Redesigning a minibinder against the response regulator UvrY

The target sequence, from UvrY, is: MTKRLKVLIVDDHTLFRKGLKEILLDTPYIKECKEAKSGYEAIDILSKESFDIVFLDIAMSDINGIETLKKIKILYPETKILMLSMYPEEQYAIRSLKCGASGYLTKSADPEELLKAVDKIIKGGKYLPHTFSEKLLHYIDKSEDIPPHEKLSEREFQVFLMIAKGKSLIEISKELSISIKTVSTYRARILEKLGLENNAEIINYAIKHGLIV

The starting binder, 67 residues long, is: MELTEEEKKKERRERWRAIWFAAREAQEVEAKNGKNFIKLFEIFLSKLRKNPGKSSKKILLFFLKKL

Predicted structure:
């Protein structure tokens, strides 16, 4: 490990971003650490310089991290991206990997796992927490395809989780800055793709699959 | 006496745990209360830089009491 790494942190959570930067610069093989507060800022920075690894948050206000991930991988396919998120693995890890991420780690994990993830990713591997790797093997062993909720688009999945948590279509419309008609369209697509009939079944589905507490 | 590589590694990991925990706890409190802790967090980071290894737990405890 003699390579000195250049890293980019993409996170609109100021405290976590600053804390992560402090940790990374305290790491002997990190040469440079830059920050982006949004997905658009990250793409602008990547248009001007390259990085060995990008730490990318999912919950950002301009464009979400999954959309940011997709854009970066299209524009800069060699860029290695570790998703670093407050959301549990069940919600976004499979989707992140399908979109080209090199790994997924929750912000609730121990910081030692961050180092393991970086080391594995720079060596060309992918990182998932051990417990989630076992769940992924379960899906493969059952000969079942990926769970139906993994077939939802990024926006459909956001709306699905909001409905499962009991938010009204009006609340969802306001939070996502989209019309109630658009939210209703997403709800209809969610019901169709999951084979469900109403919000109560959405809630039951989410509980059954560990997608809400 | 000069620290071994393993002792330096341990000190770094103790600092990392303190920083990671502090940032996560402060973000959770900000989410609940709408308060802003960026200045307090900057002071916390500065104290960690000035007092490597030996006082990470003490510095963390003082920070957490201020949340």
């Amino acid at each position: 490990m003699t390579k000195r790494l250049k890293v980019l942190i993409v996170d609109d959570h100021t405290l976590f971003r600053k804390g992560l930067k402090e940790i990374l610069l305290d790491t002997p093989y990190i040469k440079e650490c830059k920050e982006a507060k949004s997905g658009y800022e990250a793409i602008d920075i990547l248009s001007k310089e390259s990085f060995d690894i990008v730490f990318l948050d999912i919950a950002m206000s301009d464009i979400n991290g999954i959309e940011t991930l997709k854009k970066i991988k299209i524009l800069y396919p060699e860029t290695k991206i570790l998703m670093l998120s407050m959301y549990p693995e069940e919600q976004y890890a499979i989707r992140s990997l399908k979109c080209g991420a090199s790994g997924y780690l929750t912000k609730s994990a121990d910081p030692e796992e961050l180092l393991k993830a970086v080391d594995k990713i720079i060596k060309g591997g992918k990182y998932l927490p051990h417990t989630f790797s076992e769940k992924l093997l379960h899906y493969i062993d059952k000969s079942e395809d990926i769970p139906p909720h993994e077939k939802l688009s990024e926006r459909e999945f956001q709306v699905f989780l909001m409905i499962a948590k009991g938010k009204s279509l009006i609340e969802i419309s306001k939070e996502l800055s989209i019309s109630i008609k658009t939210v209703s369209t997403y709800r209809a697509r969610i019901l169709e793709k999951l084979g469900l009939e109403n919000n109560a079944e959405i809630i039951n589905y989410a509980i059954k699959h560990g997608l809400i507490v | 006496m000069e620290l071994t590589e393993e002792e330096k590694k341990k000190e770094r990991r103790e600092r990392w745990r303190a920083i990671w925990f502090a940032a996560r706890e402060a973000q959770e409190v900000e989410a609940k209360n709408g308060k802003n802790f960026i200045k307090l967090f900057e002071i916390f980071l500065s104290k960690l830089r000035k007092n490597p290894g030996k006082s990470s737990k003490k510095i963390l405890l003082f920070f957490l009491k201020k949340l």

The site on the target includes a helix running from Thr14 through Ile23, with Asp26 just beyond, and a loop from Lys107 to Asp110 that leads into another helix at Pro111. Hydrophobic residues such as Leu15, Phe16 and Ile23 lie among acidic ones such as Glu22 and Glu112. The binder covers this surface with two helices. All structures and changes in binding described here are computed, not measured. Each trial makes substitutions in the running best, initially the starting binder.

Trial 1 combines E42D and L45H in the second helix, and the variant is predicted to bind much more weakly. Binder Leu45 rested against target Glu22, while binder Glu42 only grazed target Lys18. No reliable complex emerges for the variant, so the cause is uncertain, though polar histidine may be a poor stand-in for leucine.

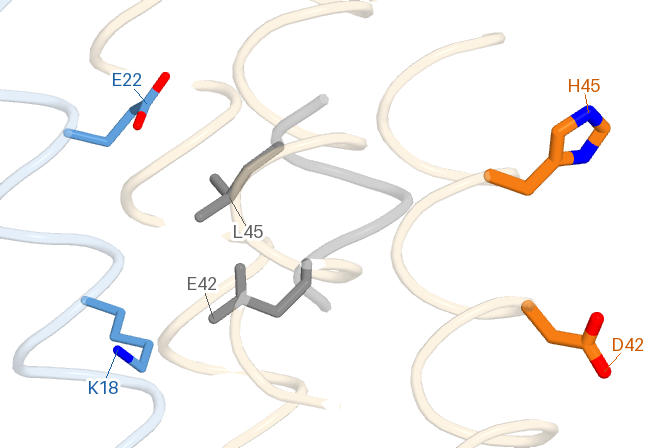
L45H and E42D near target Lys18 and Glu22, with the variant overlaid on the earlier pose, old side chains gray, new ones orange and target residues blue. The close-ups each come from a single predicted structure, whose polar contacts are dashed; some don't hold up in repeat predictions, and the text doesn't count them.

Trial 2 makes W16R in the first helix and S46E in the second, giving a design predicted to bind more tightly. Binder Trp16 lay against target Ile23, Pro111 and Leu115 and hydrogen-bonded to Asp26. Arginine keeps the Ile23 and Leu115 contacts and forms a salt bridge with target Glu112. Its long stem and charged tip plausibly suit a hydrophobic patch with an acidic rim. Position 46 makes no lasting contact before or after, but may still contribute. Both substitutions enter the running best.

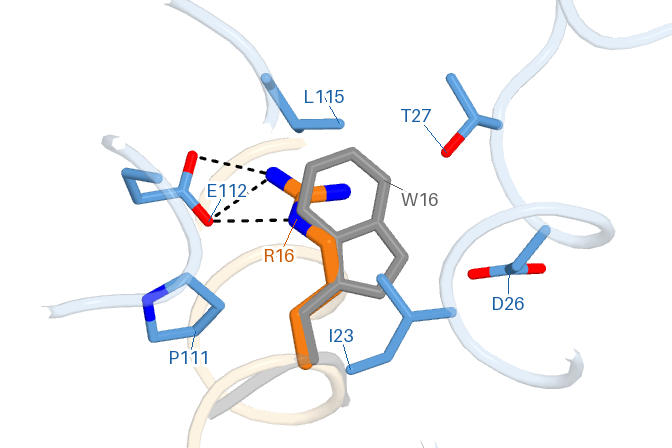
W16R among target Ile23, Asp26, Pro111, Glu112 and Leu115.

With R15K and A23E, trial 3 is predicted to bind far more weakly, and its placement on the target is uncertain. Binder Arg15 formed a salt bridge with target Asp26, and binder Ala23 sat against target Phe16. A larger, charged glutamate may fit badly beside that ring, or the shorter lysine may miss the aspartate.

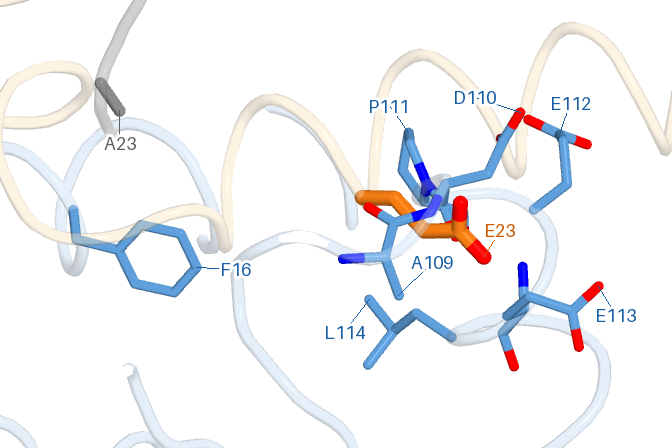
A23E with target Phe16 and Ala109 to Leu114, the variant overlaid on the earlier pose.

Trial 4 introduces R16Q and R49Q, and predicted binding weakens. Binder Gln16 still touches target Ile23 and hydrogen-bonds to its backbone and to Thr27, but gives up Leu115 and the salt bridge to Glu112. In the second helix, binder Gln49 loses arginine's bridge to target Glu22. Neutral side chains appear to serve this acidic rim less well, although the two losses cannot be separated.

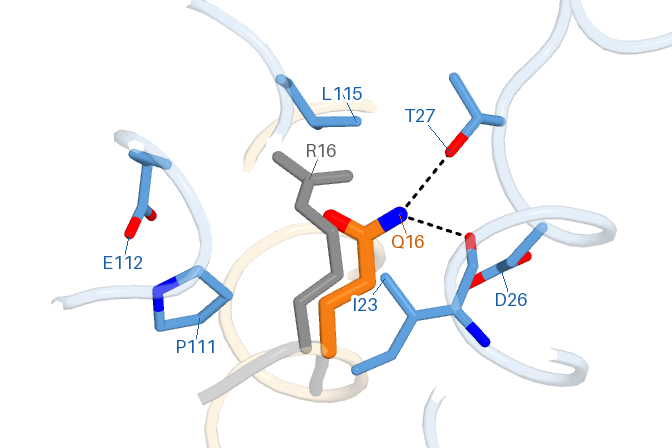
R16Q with target Ile23, Thr27, Glu112 and Leu115.

The pair in trial 5, R13Y and F37T, is predicted to bind much more weakly. Binder Tyr13 keeps arginine's contact with target Glu112 and adds a hydrogen bond to Asp110. In the binder's loop, Thr37 meets target Leu15, which phenylalanine hardly reached. These contacts do not explain the drop; losing a positive charge near acidic residues is one possibility.

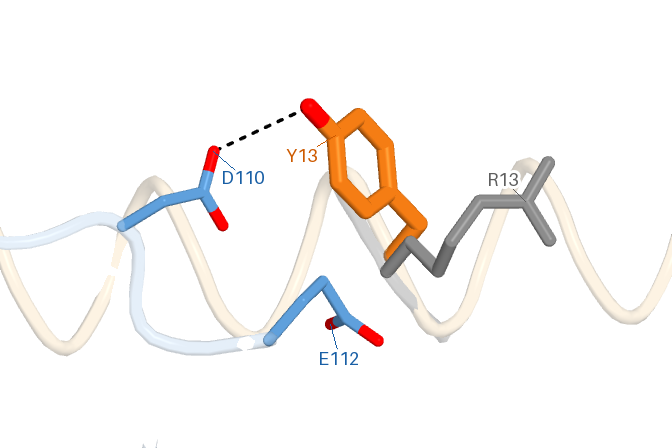
R13Y beside target Asp110 and Glu112.

Trial 6 tests R15K with L45M. This variant is expected to bind far more weakly and has no dependable pose. The original binder residues met target Asp26 and Glu22, respectively. Both replacements are chemically mild, but R15K has now accompanied two large losses, suggesting that lysine may not replace arginine here.

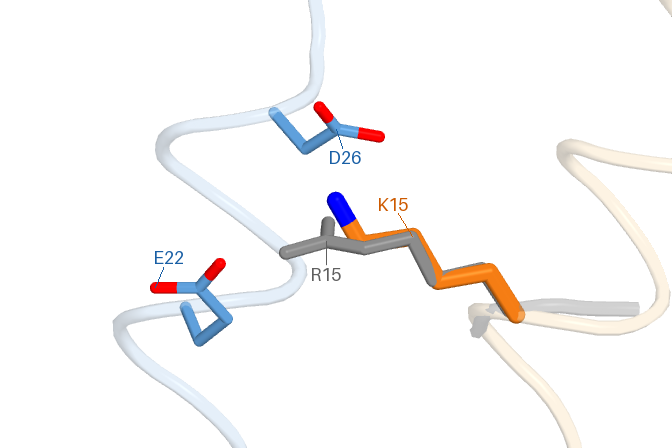
R15K near target Glu22 and Asp26.

In trial 7, R17A and I19L give a design predicted to bind more weakly. Binder Arg17 bridged to target Asp110 and leaned on Pro111, whereas alanine just brushes the proline. Binder Leu19 retains isoleucine's contacts with target Glu22 and Ile23 but not Gly19. Either the missing charge pair or the altered branching could be responsible.

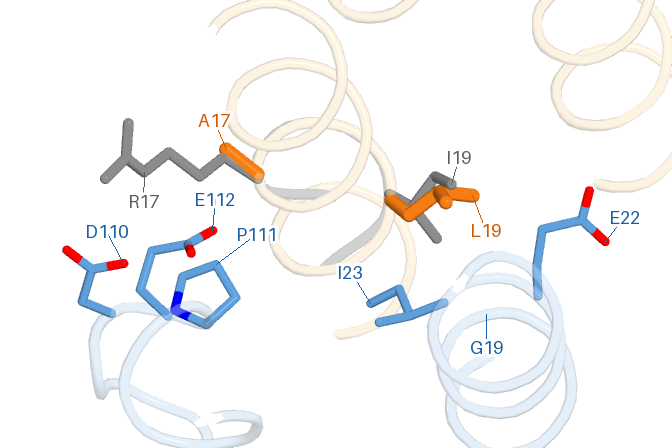
I19L and R17A with target Gly19, Glu22, Ile23, Asp110 and Pro111.

Trial 8 makes Q27T and R49K, leaving predicted binding about the same. Binder Thr27, in the first helix, touches target His13 as glutamine did and adds a hydrogen bond to the backbone of Phe16. Binder Lys49 preserves the bridge to target Glu22, so either positive side chain seems acceptable there. Neither substitution is kept.

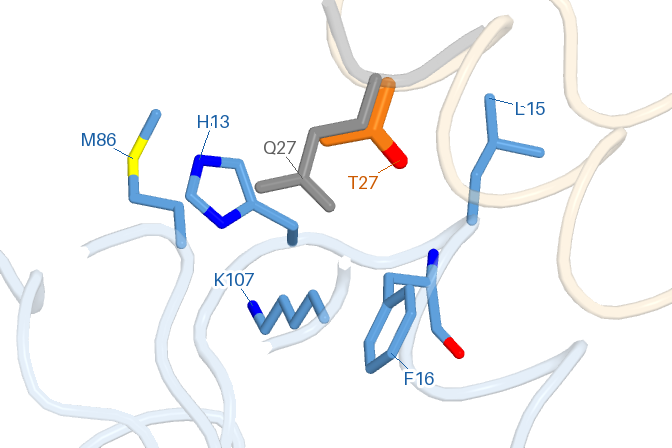
Q27T near target His13, Leu15 and Phe16.

Trial 9, with W20S and F41L, is predicted to bind much more weakly, and no trustworthy pose is found. Binder Trp20 nestled among target Phe16, Ile23, Lys107, Pro111 and Leu114, hydrogen-bonding to the backbone of Lys107 and Ala109. Binder Phe41 covered target Leu15, Lys18 and Gly19. Serine cannot fill a tryptophan's space and leucine lacks phenylalanine's broad face, so lost packing is the likely cause.

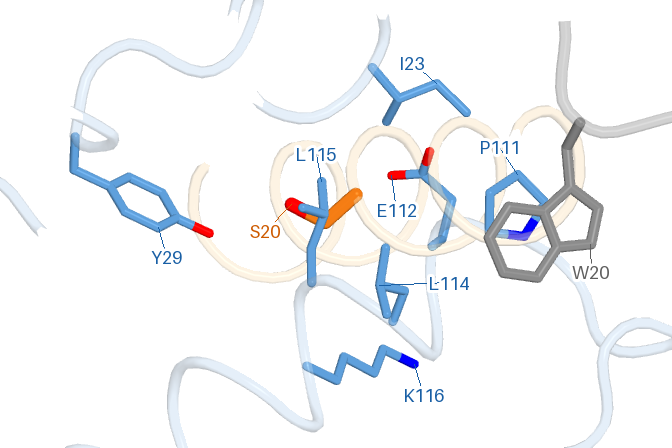
W20S with target Ile23, Pro111, Leu114 and Leu115, the variant overlaid on the earlier pose.

For I19V and Q27H in trial 10, predicted binding is essentially unchanged. Binder Val19 keeps isoleucine's contacts with target Gly19, Glu22 and Ile23, perhaps because both side chains branch at the beta carbon. Binder His27 reaches target Phe16 as well as His13, while binder Ala23 loses Phe16. The running best stands.

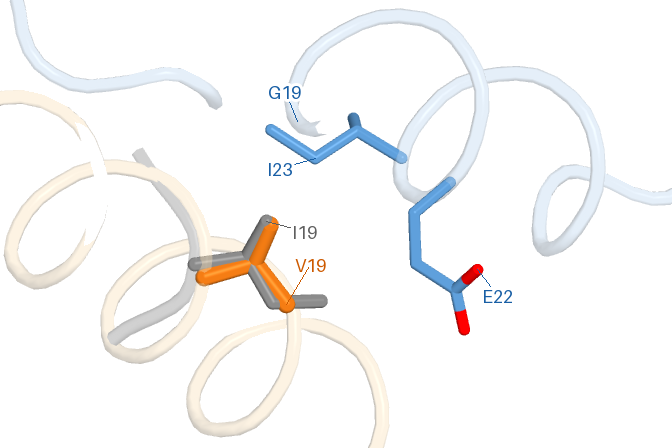
I19V against target Gly19, Glu22 and Ile23.

Trial 11 pairs R24M with R49F and is predicted to bind far more weakly, with no credible complex to inspect. Binder Arg24 lay along target Met86, Lys107 and Ser108 and hydrogen-bonded to the backbone of the latter two. Methionine cannot donate such side-chain bonds, and phenylalanine at 49 cannot form a salt bridge with target Glu22. Both losses may matter.

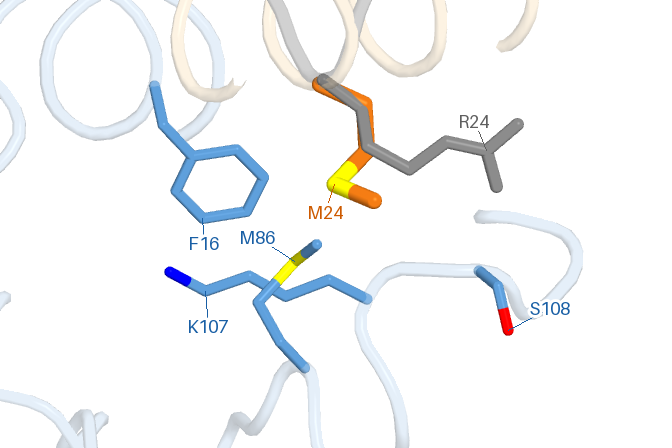
R24M with target Phe16, Met86, Lys107 and Ser108.

When trial 12 combines Q27I and L45H, the design is predicted to bind much more weakly. Binder Ile27 extends its contacts from target His13 to Phe16, Met86 and Lys107, but binder Arg24 loses its backbone bond to Lys107, and binder His45 no longer holds target Glu22. L45H also featured in trial 1, which casts suspicion on it without isolating it.

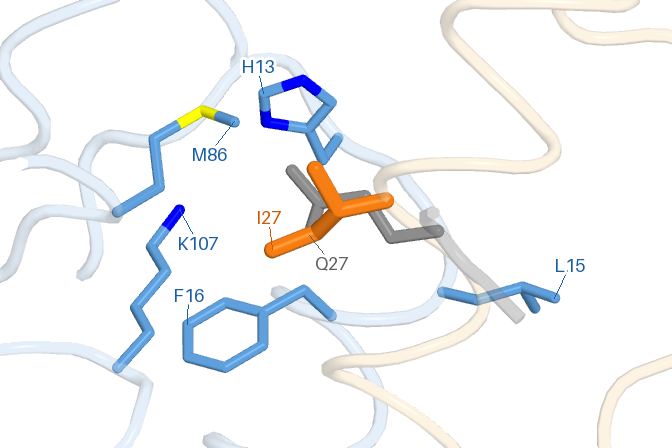
Q27I among target His13, Phe16, Met86 and Lys107.

Trial 13 introduces I19Y and Q27Y, and predicted binding falls sharply, leaving the pose unresolved. Binder Ile19 fitted against the target helix at Gly19, and binder Gln27 touched target His13. A bulky tyrosine at either position could hold the proteins apart.

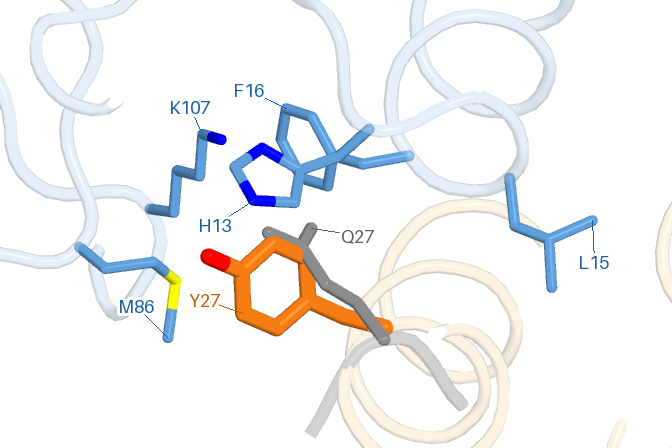
Q27Y near target His13, Leu15 and Phe16.

Q27N and I38V, in trial 14, are predicted to bind about as tightly as the running best. Binder Asn27 still touches target His13. In the second helix, Val38 keeps isoleucine's contacts with target Thr14 and Leu15 and adds Lys18. Shortening these side chains seems tolerated, but neither change is adopted.

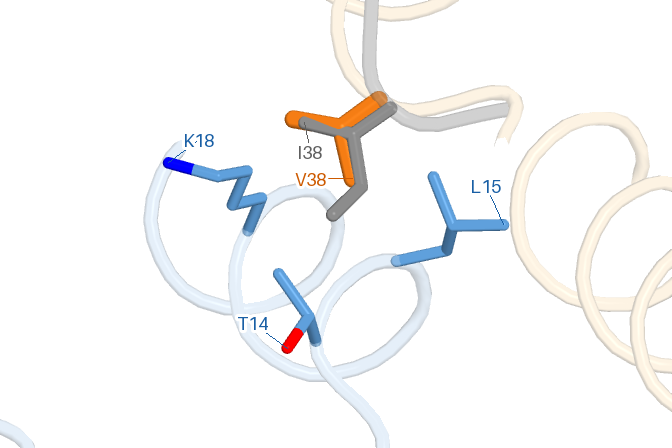
I38V beside target Thr14, Leu15 and Lys18.

Trial 15 makes A26G and Q27D, and the result is predicted to bind more tightly. Binder position 26 only skims target Leu15 before and after. Binder Asp27 keeps target His13, adds Leu15, and hydrogen-bonds to the backbone of Leu15 and Phe16. These lie at the start of a helix, where free backbone NH groups and the helix dipole favor a carboxylate. That could explain why neutral threonine and asparagine brought no gain, although the glycine may also help. Both substitutions are kept.

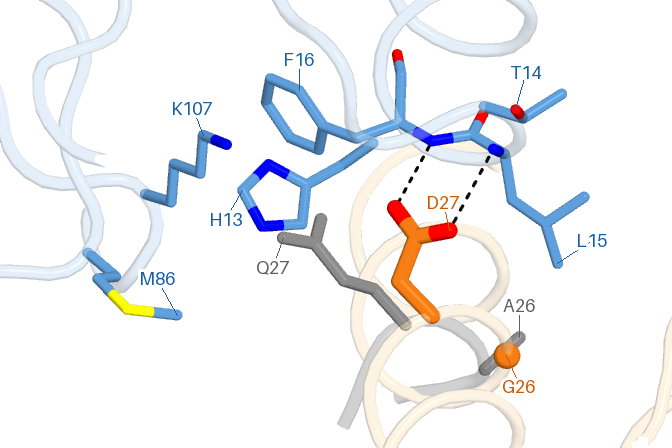
Q27D and A26G with target His13, Thr14, Leu15 and Phe16.

The best design overall carries W16R, S46E, A26G and Q27D. It has a confidently modelled interface and is predicted to bind much more tightly than the starting binder. Its sequence is: MELTEEEKKKERRERRRAIWFAAREGDEVEAKNGKNFIKLFEIFLEKLRKNPGKSSKKILLFFLKKL

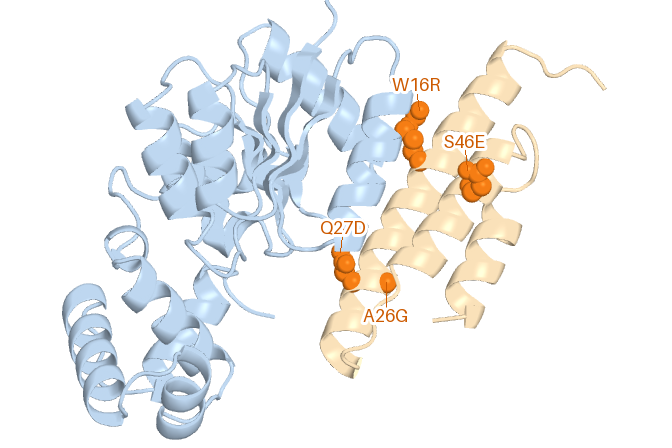
The whole final complex, with the target pale blue, the binder pale orange and side chains that differ from the start as orange spheres.

The predictions favor a hydrophobic center ringed by matched polar groups, though paired substitutions leave individual contributions uncertain. At the center, the binder wants tryptophan at 20 between the target's helices, isoleucine or valine at 19, a small residue at 23 against target Phe16, and phenylalanine at 41 over target Leu15 and Gly19. Binder position 38 accepts isoleucine or valine, and 45 does best with leucine.

Around the rim, the predictions favor binder arginines at 16 and 17 for target Glu112 and Asp110, arginine or lysine at 49 for target Glu22, and arginine at 24 for the backbone of target Lys107. Aspartate at binder 27, alongside glycine at 26, suits the start of the target's Thr14 helix. Binder Arg13 and Arg15 are best retained, although the final model shows no steady contact for Arg15. The changes to avoid are removing the rim's positive charges, shrinking the central aromatic residues, placing tyrosine at 19 or 27, and introducing glutamate at 23 or histidine at 45.